# Binder variants against a DUF2249 domain-containing protein

The target was a DUF2249 domain-containing protein from Micrococcales.

Target sequence: MTAENIEILPTAPAAGPAGHACGCGGHDEADPVLDVRPIPHAIRHATVFGAFDAIPPGGSLILVAPHLPRPLIAQLRERAELDVEVLVDGPEAWHVRLTRLG

Starting binder: SMEEMYLRQFINLMRSIIKRGTVYSAGDEKRLKQLIRLVAKEMGVPVSEKDVNDVFTALITFLAQPGWMPATMLKILRKVLLSVLEEIKRMNQ

A model of the two together, with the target as the first chain:
């Protein structure tokens, strides 16, 4: 069976329009997304560090990368307590939720 | 300080771009790269044209990302600018 129809593959969220100030209560679906694949390799980690520093404790971001970024995750754990959840494990792109615990 | 002044101008430019629906012009690009060079100078970070382009790309990548509140986006952009320039400084030492 062909499942190669991945033309919506941009991790760029084809998500609906933002404007959502939803009052639904309880849910984790609105985490912001950072796709690092367009970011030049030499500054990719520093870019993520800057973004991560802006996340308040208890907050999350979803990192999109070409593979599971184990070295980056290790460096982030040195900066703060971190929960890591793999949402999509490739093959084209990995989506990893990073939650700052403290 | 001059650094703080240029950072304020950077934030104002980013806010303006965000208000326009996260669309930037060639003039915005030119001004943003100028501000990157000015902030780098005040931080004592020598930057090549490649460095400036790389920093610009990182910043624009964030502007393209959905799901961020504008105030949070501005905070992130400021922190990313400083974090990346510090890394370039470290690499040049």
């Amino acid at each position: 069976m062909t499942a190669e129809n991945i033309e919506i593959l941009p991790t760029a969220p084809a998500a609906g329009p933002a404007g959502h100030a939803c009052g639904c209560g309880g849910h984790d679906e609105a985490d912001p997304v950072l796709d690092v694949r367009p970011i030049p390799h030499a500054i990719r980690h520093a870019t993520v560090f800057g973004a991560f520093d802006a996340i308040p404790p208890g907050g999350s971001l979803i990192l999109v990368a070409p593979h599971l970024p184990r070295p980056l995750i290790a460096q982030l754990r040195e900066r703060a307590e971190l929960d890591v959840e793999v949402l999509v494990d490739g093959p084209e792109a990995w989506h990893v939720r990073l939650t700052r615990l403290g | 300080s001059m650094e703080e002044m240029y950072l304020r101008q950077f934030i104002n430019l980013m806010r303006s771009i965000i208000k326009r629906g996260t669309v930037y012009s060639a003039g915005d690009e030119k001004r943003l790269k100028q501000l990157i060079r000015l902030v780098a100078k005040e931080m004592g970070v020598p930057v090549s044209e490649k460095d400036v382009n790389d920093v610009f790309t990182a910043l624009i990548t964030f502007l393209a990302q959905p799901g961020w509140m504008p105030a949070t986006m501005l905070k992130i952009l400021r922190k990313v600018l400083l974090s990346v320039l510090e890394e370039i400084k470290r690499m040049n030492q």

Every structure and binding outcome described here was computed, and none was measured experimentally.

## D54->N/F62->Y

With the starting binder as the reference, the helix 3 replacements D54->N/F62->Y left predicted binding essentially unchanged. N54 lay against target P40, as the aspartate had. Y62 kept the phenylalanine's contacts with target L34, T47 and A51, reached I39, and hydrogen-bonded to T47 and to the backbone of T47 and V48. Burying a hydroxyl costs it its bonds to water, which may have cancelled the gain.

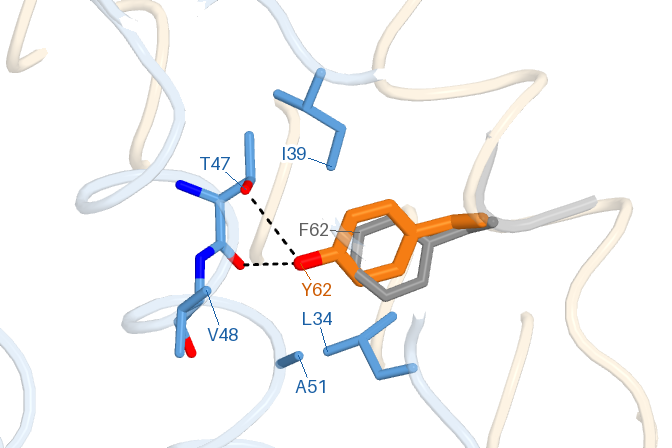
F62->Y, with the old side chain in gray overlaid on the new pose, the new one in orange, and target L34, I39, T47, V48 and A51 in blue. Here and below, any dashes link polar atoms that lie close in one sampled model; only those that persist from model to model count as bonds in the text.

## F62->A/V80->R

Combining F62->A in helix 3 with V80->R in helix 4 greatly reduced predicted binding. In the reference, F62 rested on target L34, T47 and A51, and V80 on target T47 and G50. The mutant could not be placed reliably, so its contacts were unknown. A long, charged arginine seemed ill suited to a close approach between helices, but this pair alone could not separate the replacements.

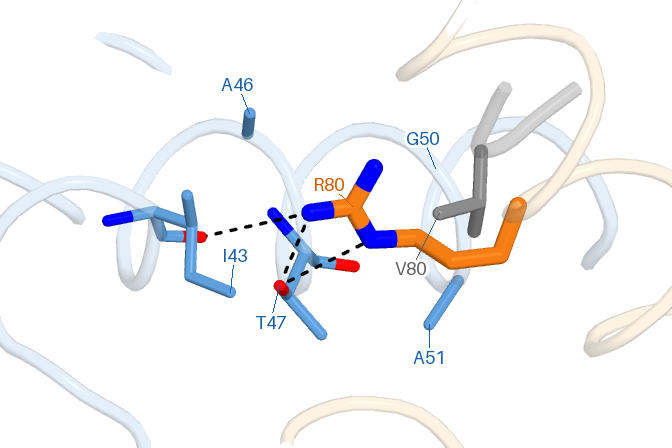
V80->R beside target I43, A46, T47, G50 and A51.

## D54->V/V80->Q

The mutant D54->V/V80->Q ranked far lower than the reference. V54 only grazed target P40 and I43, where the aspartate had sat against P40, and Q80 kept target T47 but lost G50. The binder also shifted, and its F62 came away from target L34, T47 and A51. The longer, polar glutamine may have displaced helix 4, although V54 could have contributed.

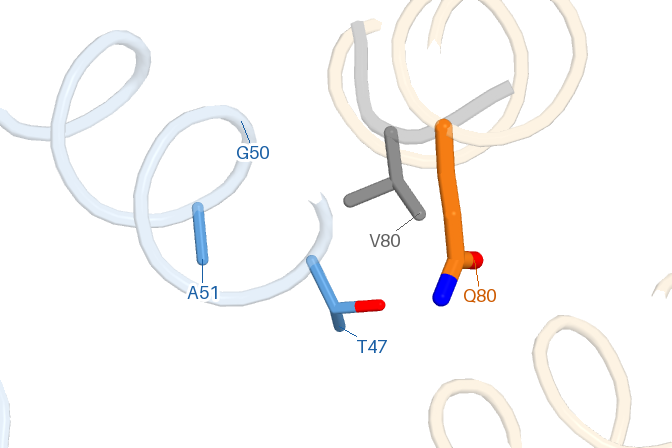
V80->Q with target T47, G50 and A51.

## I88->M

Predicted binding stayed about level with I88->M, late in helix 4. Both isoleucine and methionine merely brushed target I43, so exchanging a branched hydrophobic side chain for a flexible one made little difference at this edge of the interface.

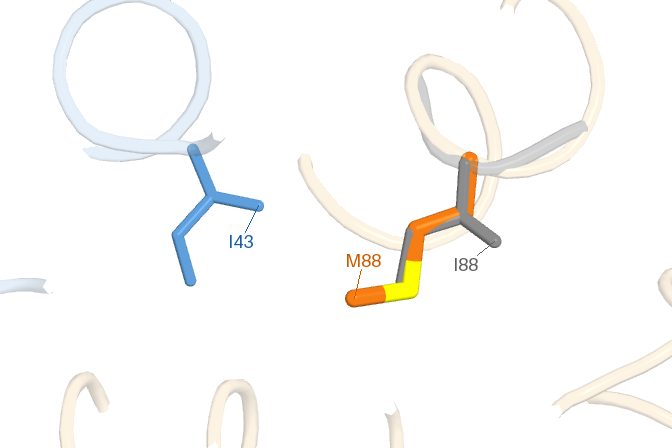
I88->M near target I43, with the old binder overlaid on the new pose.

## D54->F/I88->W

With D54->F/I88->W, the design was predicted to bind far worse. F54 still met target P40, and W88 now pressed on target I43. Further back along helix 4, however, binder S83 lost its hydrogen bond to the target A46 backbone, and binder V84 lost target A46 and T47. One or both rings may have propped the helix away from the surface.

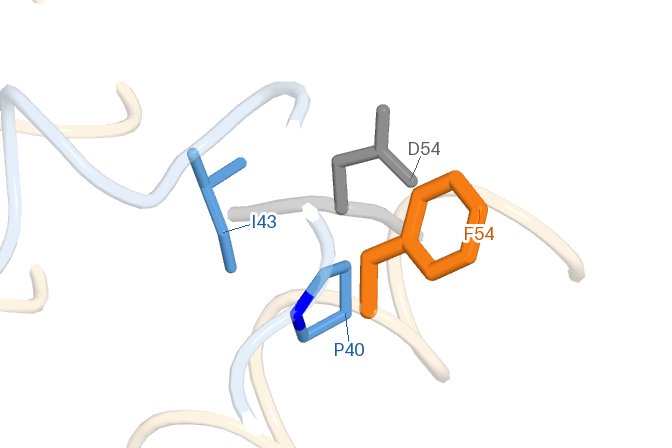
D54->F beside target P40 and I43.

## F62->A

On its own, F62->A greatly improved predicted binding, and this mutant became the reference. Alanine gave up the ring's packing against target L34, T47 and A51, retaining only a faint touch on L34. Elsewhere, binder K79 gained a salt bridge to target D53, while binder W68 lost target I55.

The contacts did not fully explain so large a gain. Possibly the aromatic ring had crowded the interface, and removing it let the helices settle. The result also pointed to V80->R as the damaging half of the earlier pair.

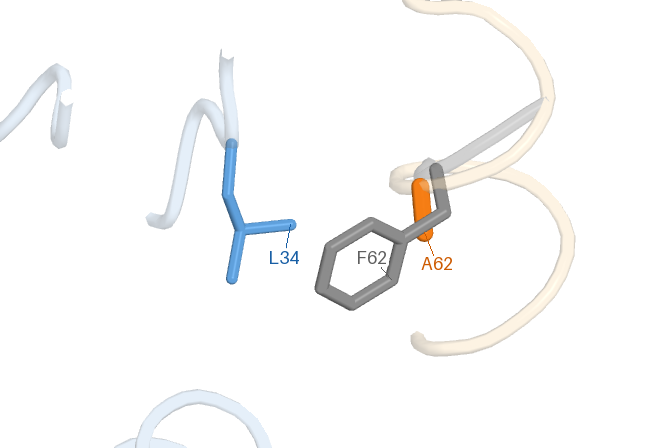
F62->A near target L34, with the old binder overlaid on the new pose.

## A64->T

A64->T, at the end of helix 3, ranked about the same as the new reference. Alanine had skimmed target L9 and P10, whereas threonine rested on P10. The pose shifted, binder P66 gained packing and a backbone hydrogen bond with target V33, and binder W68 recovered target I55. These additions brought no clear advantage, and the replacement was not kept.

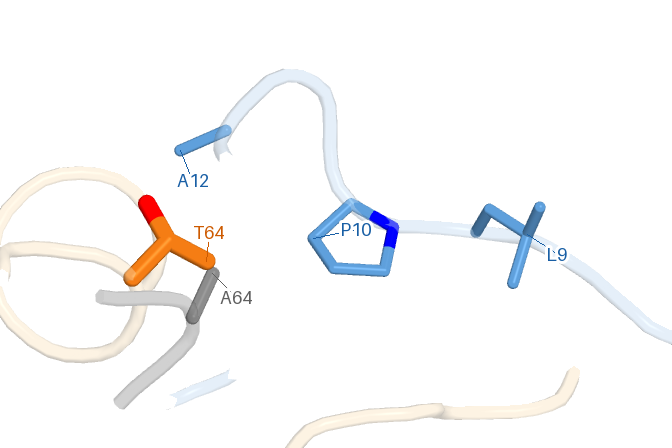
A64->T with target L9, P10 and A12.

## D54->I

The single replacement D54->I reduced predicted binding. Isoleucine retained the aspartate's contact with target P40 and added I43, so lost packing was not the explanation. Asparagine had been tolerated here, while valine and phenylalanine had appeared in much poorer pairs. Together these results suggested that this helix 3 position preferred a small polar side chain, despite its nonpolar neighbours on the target loop.

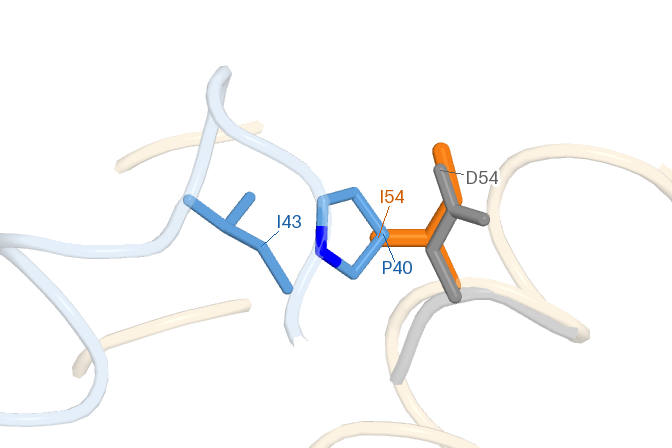
D54->I beside target P40 and I43, with the old binder overlaid on the new pose.

## E3->K

Reversing a charge in helix 1 with E3->K had no appreciable effect on predicted binding. Neither glutamate nor lysine made a lasting contact with the target, consistent with a position outside the interface.

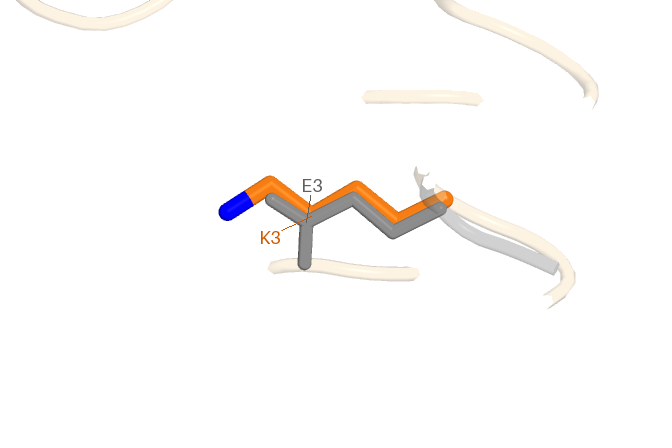
E3->K, with no target residue close enough to be drawn.

## I18->S/S83->N

Predicted binding fell sharply with I18->S/S83->N. In helix 4, N83 preserved the serine's hydrogen bond to the target A46 backbone and added contact with G50. However, binder W68 lost its packing on target V33, and binder K75 left target A54. Position 18, in helix 1, had no stable target contact in either form. Serine there might have weakened the binder's own hydrophobic packing, but neither replacement was tested alone.

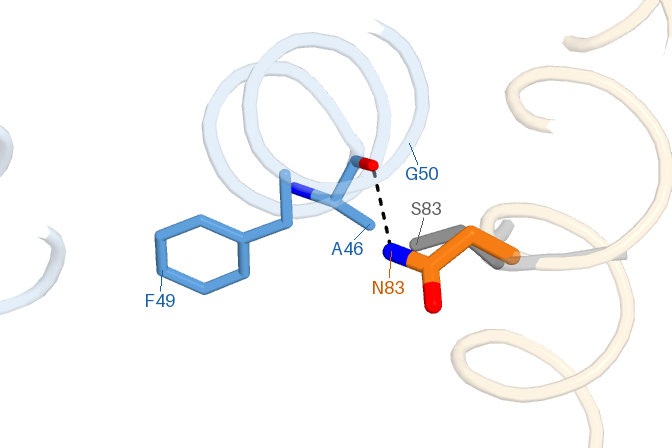
S83->N with target A46, F49 and G50.

## S25->N

S25->N, in the binder's strand, left the ranking much as it was. Serine had lightly touched target E4 and N5, and asparagine extended that loose approach to I6. Binder K75 again lost target A54, which suggested that this contact mattered little by itself.

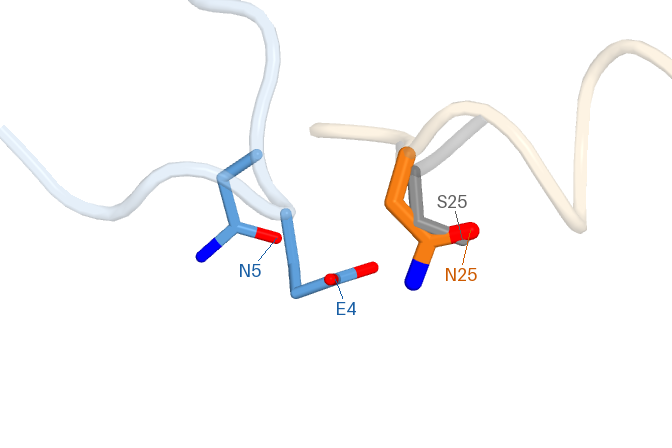
S25->N near target E4 and N5.

## T72->S/V80->M

The helix 4 pair T72->S/V80->M was predicted to bind worse. S72 lost the threonine's marginal contact with target P32. V80 had fitted against T47, G50 and A51 of the target helix; methionine reached target L34 but gave up G50, and binder K75 lost target A54. Glycine and alanine make a shallow surface that a compact valine probably matched better, though an effect of S72 could not be excluded.

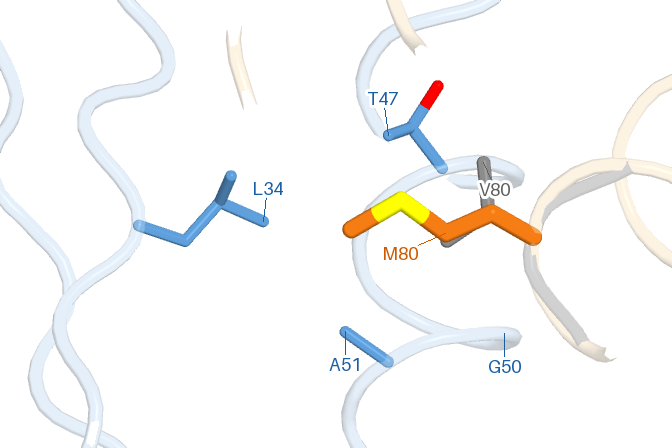
V80->M among target L34, T47, G50 and A51.

## A62->M/W68->F

The mutant carrying A62->M/W68->F ranked lower. M62 reached target L34 and T47, where alanine had made almost no contact. In the loop between helices 3 and 4, F68 kept the tryptophan's packing on target P32 and V33 and added L61, but its ring had no NH to donate a hydrogen bond. Binder P66 gained packing and a backbone bond with target V33, while binder Q65 lost that residue and the salt bridge from binder K79 to target D53 broke. Renewed bulk at 62 or the missing indole could each have been responsible.

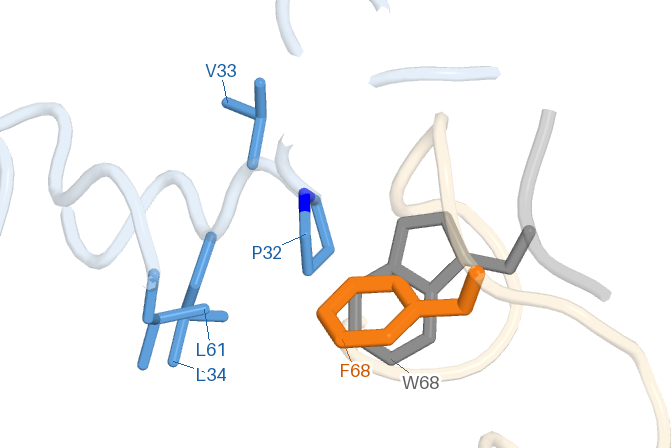
W68->F with target P32, V33, L34 and L61.

## I76->Y/S83->M

I76->Y/S83->M, both in helix 4, reduced predicted binding. Isoleucine had spanned target P32, A51 and A54, whereas tyrosine kept only A51. M83 lay on target F49 and G50 but could not reproduce the serine's hydrogen bond to the A46 backbone. Binder P66 engaged target V33, binder W68 exchanged target V33 for A51, and binder V80 lost A51. Either larger side chain may have spoiled the close fit between the helices.

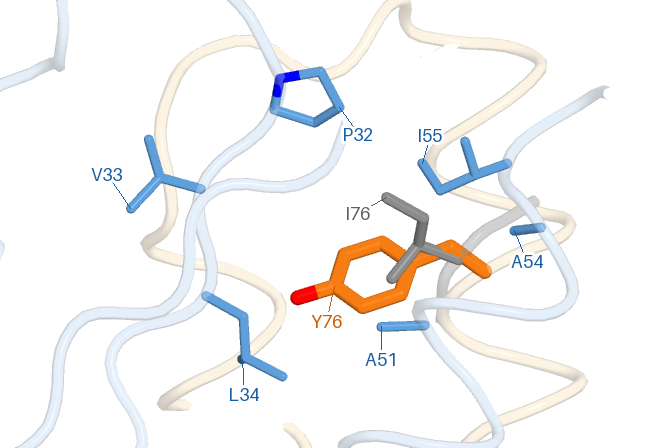
I76->Y among target P32, V33, L34, A51, A54 and I55.

## Y24->N/V80->N

A large drop in predicted binding followed Y24->N/V80->N. In the binder's strand, tyrosine had grazed target N5 and I6, and asparagine grazed only N5. N80 kept target T47 but traded packing on G50 and A51 for a hydrogen bond to the A51 backbone, and binder K79 lost its salt bridge to target D53.

New backbone bonds from binder G21 and V23 to target I8 and I6, respectively, did not compensate, nor did binder W68 reaching target L61. As with glutamine, a polar group at 80 looked a poor substitute for valine, although N24 may have shared the blame.

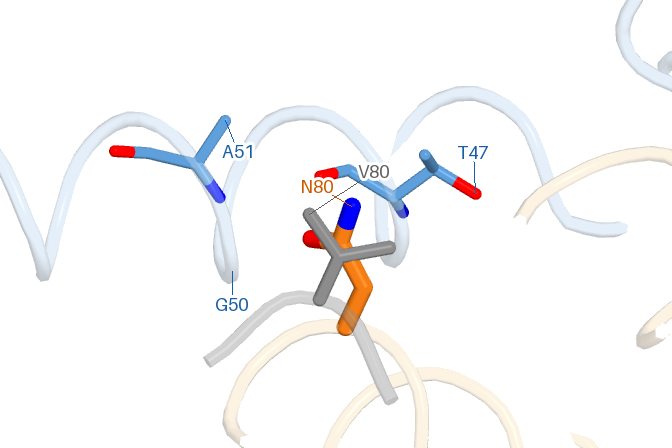
V80->N beside target T47, G50 and A51.

## I88->M with A62 in place

Repeated on the reference carrying A62, I88->M again left predicted binding about unchanged. Each side chain scarcely reached target I43, and losing the contact between binder K75 and target A54 carried no evident cost.

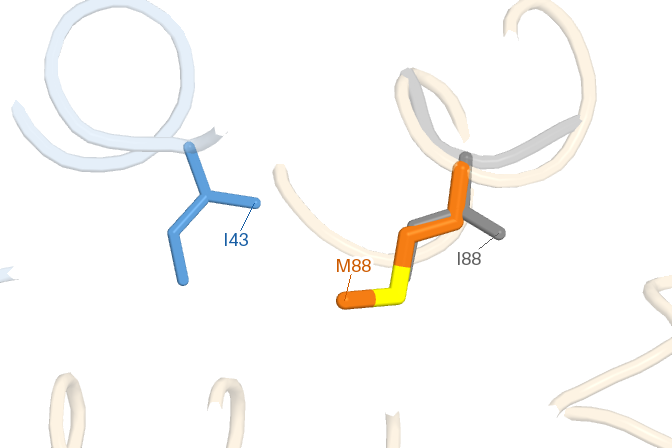
I88->M next to target I43.

## A62->L/K79->M

A62->L/K79->M ranked roughly level with the reference. Leucine leaned on target T47 in place of the alanine's faint contact with target L34. In helix 4, M79 kept target G50 but lost A54 and the salt bridge to D53. Meanwhile binder P66 gained packing and a backbone bond with target V33, and binder W68 reached target I55. Gains may have offset losses, but in this combination neither alanine at 62 nor the salt bridge was indispensable.

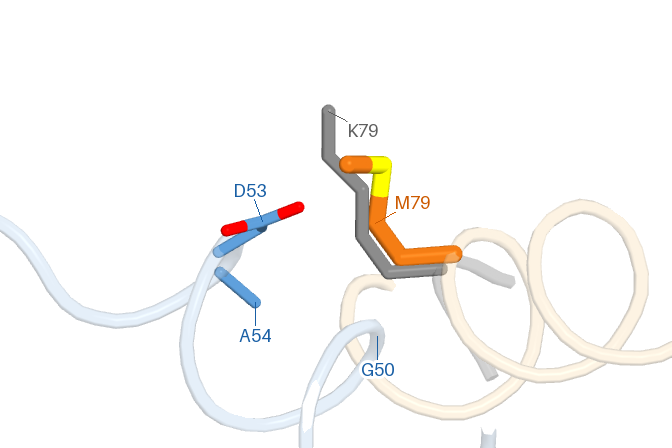
K79->M with target G50, D53 and A54.

## T22->M/I76->M

The mutant T22->M/I76->M was predicted to bind better and became the reference. In the loop before the binder's strand, threonine had only brushed target E7, whereas M22 made a backbone-to-backbone hydrogen bond with target I8. Because that bond used no side-chain atoms, any help from methionine was presumably indirect, perhaps through the loop's shape.

In helix 4, M76 kept target A51 and A54 and released P32. Binder W68 moved its packing from target V33 to A51, while binder P66 gained packing and a backbone bond with V33. A flexible methionine may have eased this rearrangement, but the credit belonged to the pair.

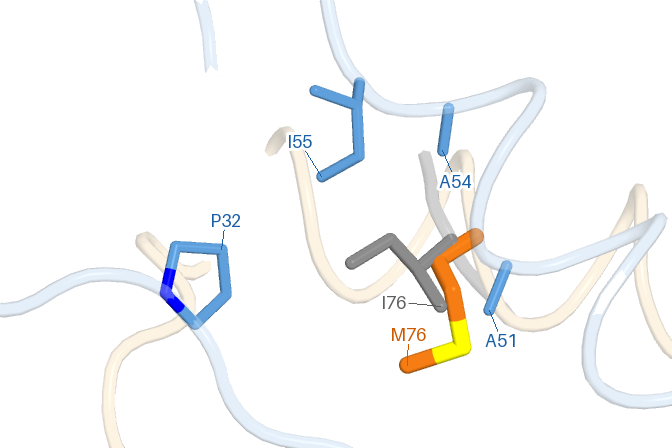
I76->M among target P32, A51, A54 and I55.

## T22->M/F62->A/I76->M and the target's preferences

The best design overall carried T22->M/F62->A/I76->M. It ranked far higher than the starting binder, and its interface was predicted with confidence.

Final binder: SMEEMYLRQFINLMRSIIKRGMVYSAGDEKRLKQLIRLVAKEMGVPVSEKDVNDVFTALITALAQPGWMPATMLKMLRKVLLSVLEEIKRMNQ

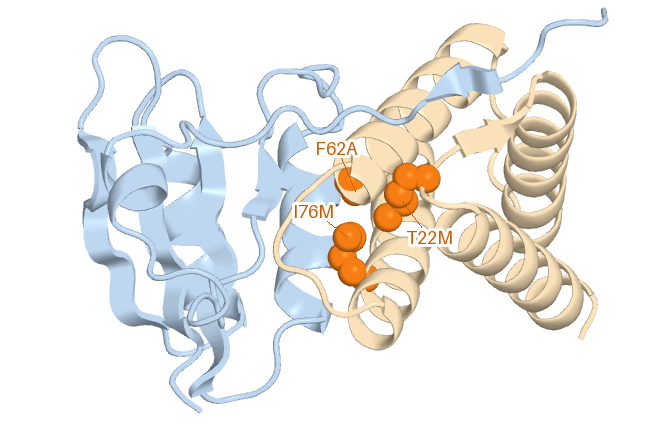
The whole final complex, with the target in pale blue, the binder in pale orange, and the side chains from T22->M/F62->A/I76->M as orange spheres.

The predictions favored a close, largely nonpolar fit of helix 4 against the target helix from A46 to A54. Binder M76, V80 and V84 supplied aliphatic packing, S83 bonded to the target A46 backbone, and K79 lay over target G50, D53 and A54. Compact valine looked best at 80: every mutant with arginine, glutamine, asparagine or methionine there ranked lower, although each carried a second replacement.

They also favored pairing with the target's backbone. Binder M22 and Y24 bonded to target I8 and I6, respectively, with binder I60 and L63 covering I8. Binder Q65 bonded to target D35, and binder P66 and W68 to target V33. The large tryptophan ring also covered target P32, A51, I55 and L61.

Along helix 3, where T57 and T61 met the target loop from P38 to P40, the predictions favored a small polar residue at 54 and alanine at 62, with leucine tolerated at 62 in one pairing. They argued against aromatic rings at 62, hydrophobic residues at 54, and longer or polar side chains at 80. Adding contacts was not enough, since the largest predicted gain came from making one side chain smaller.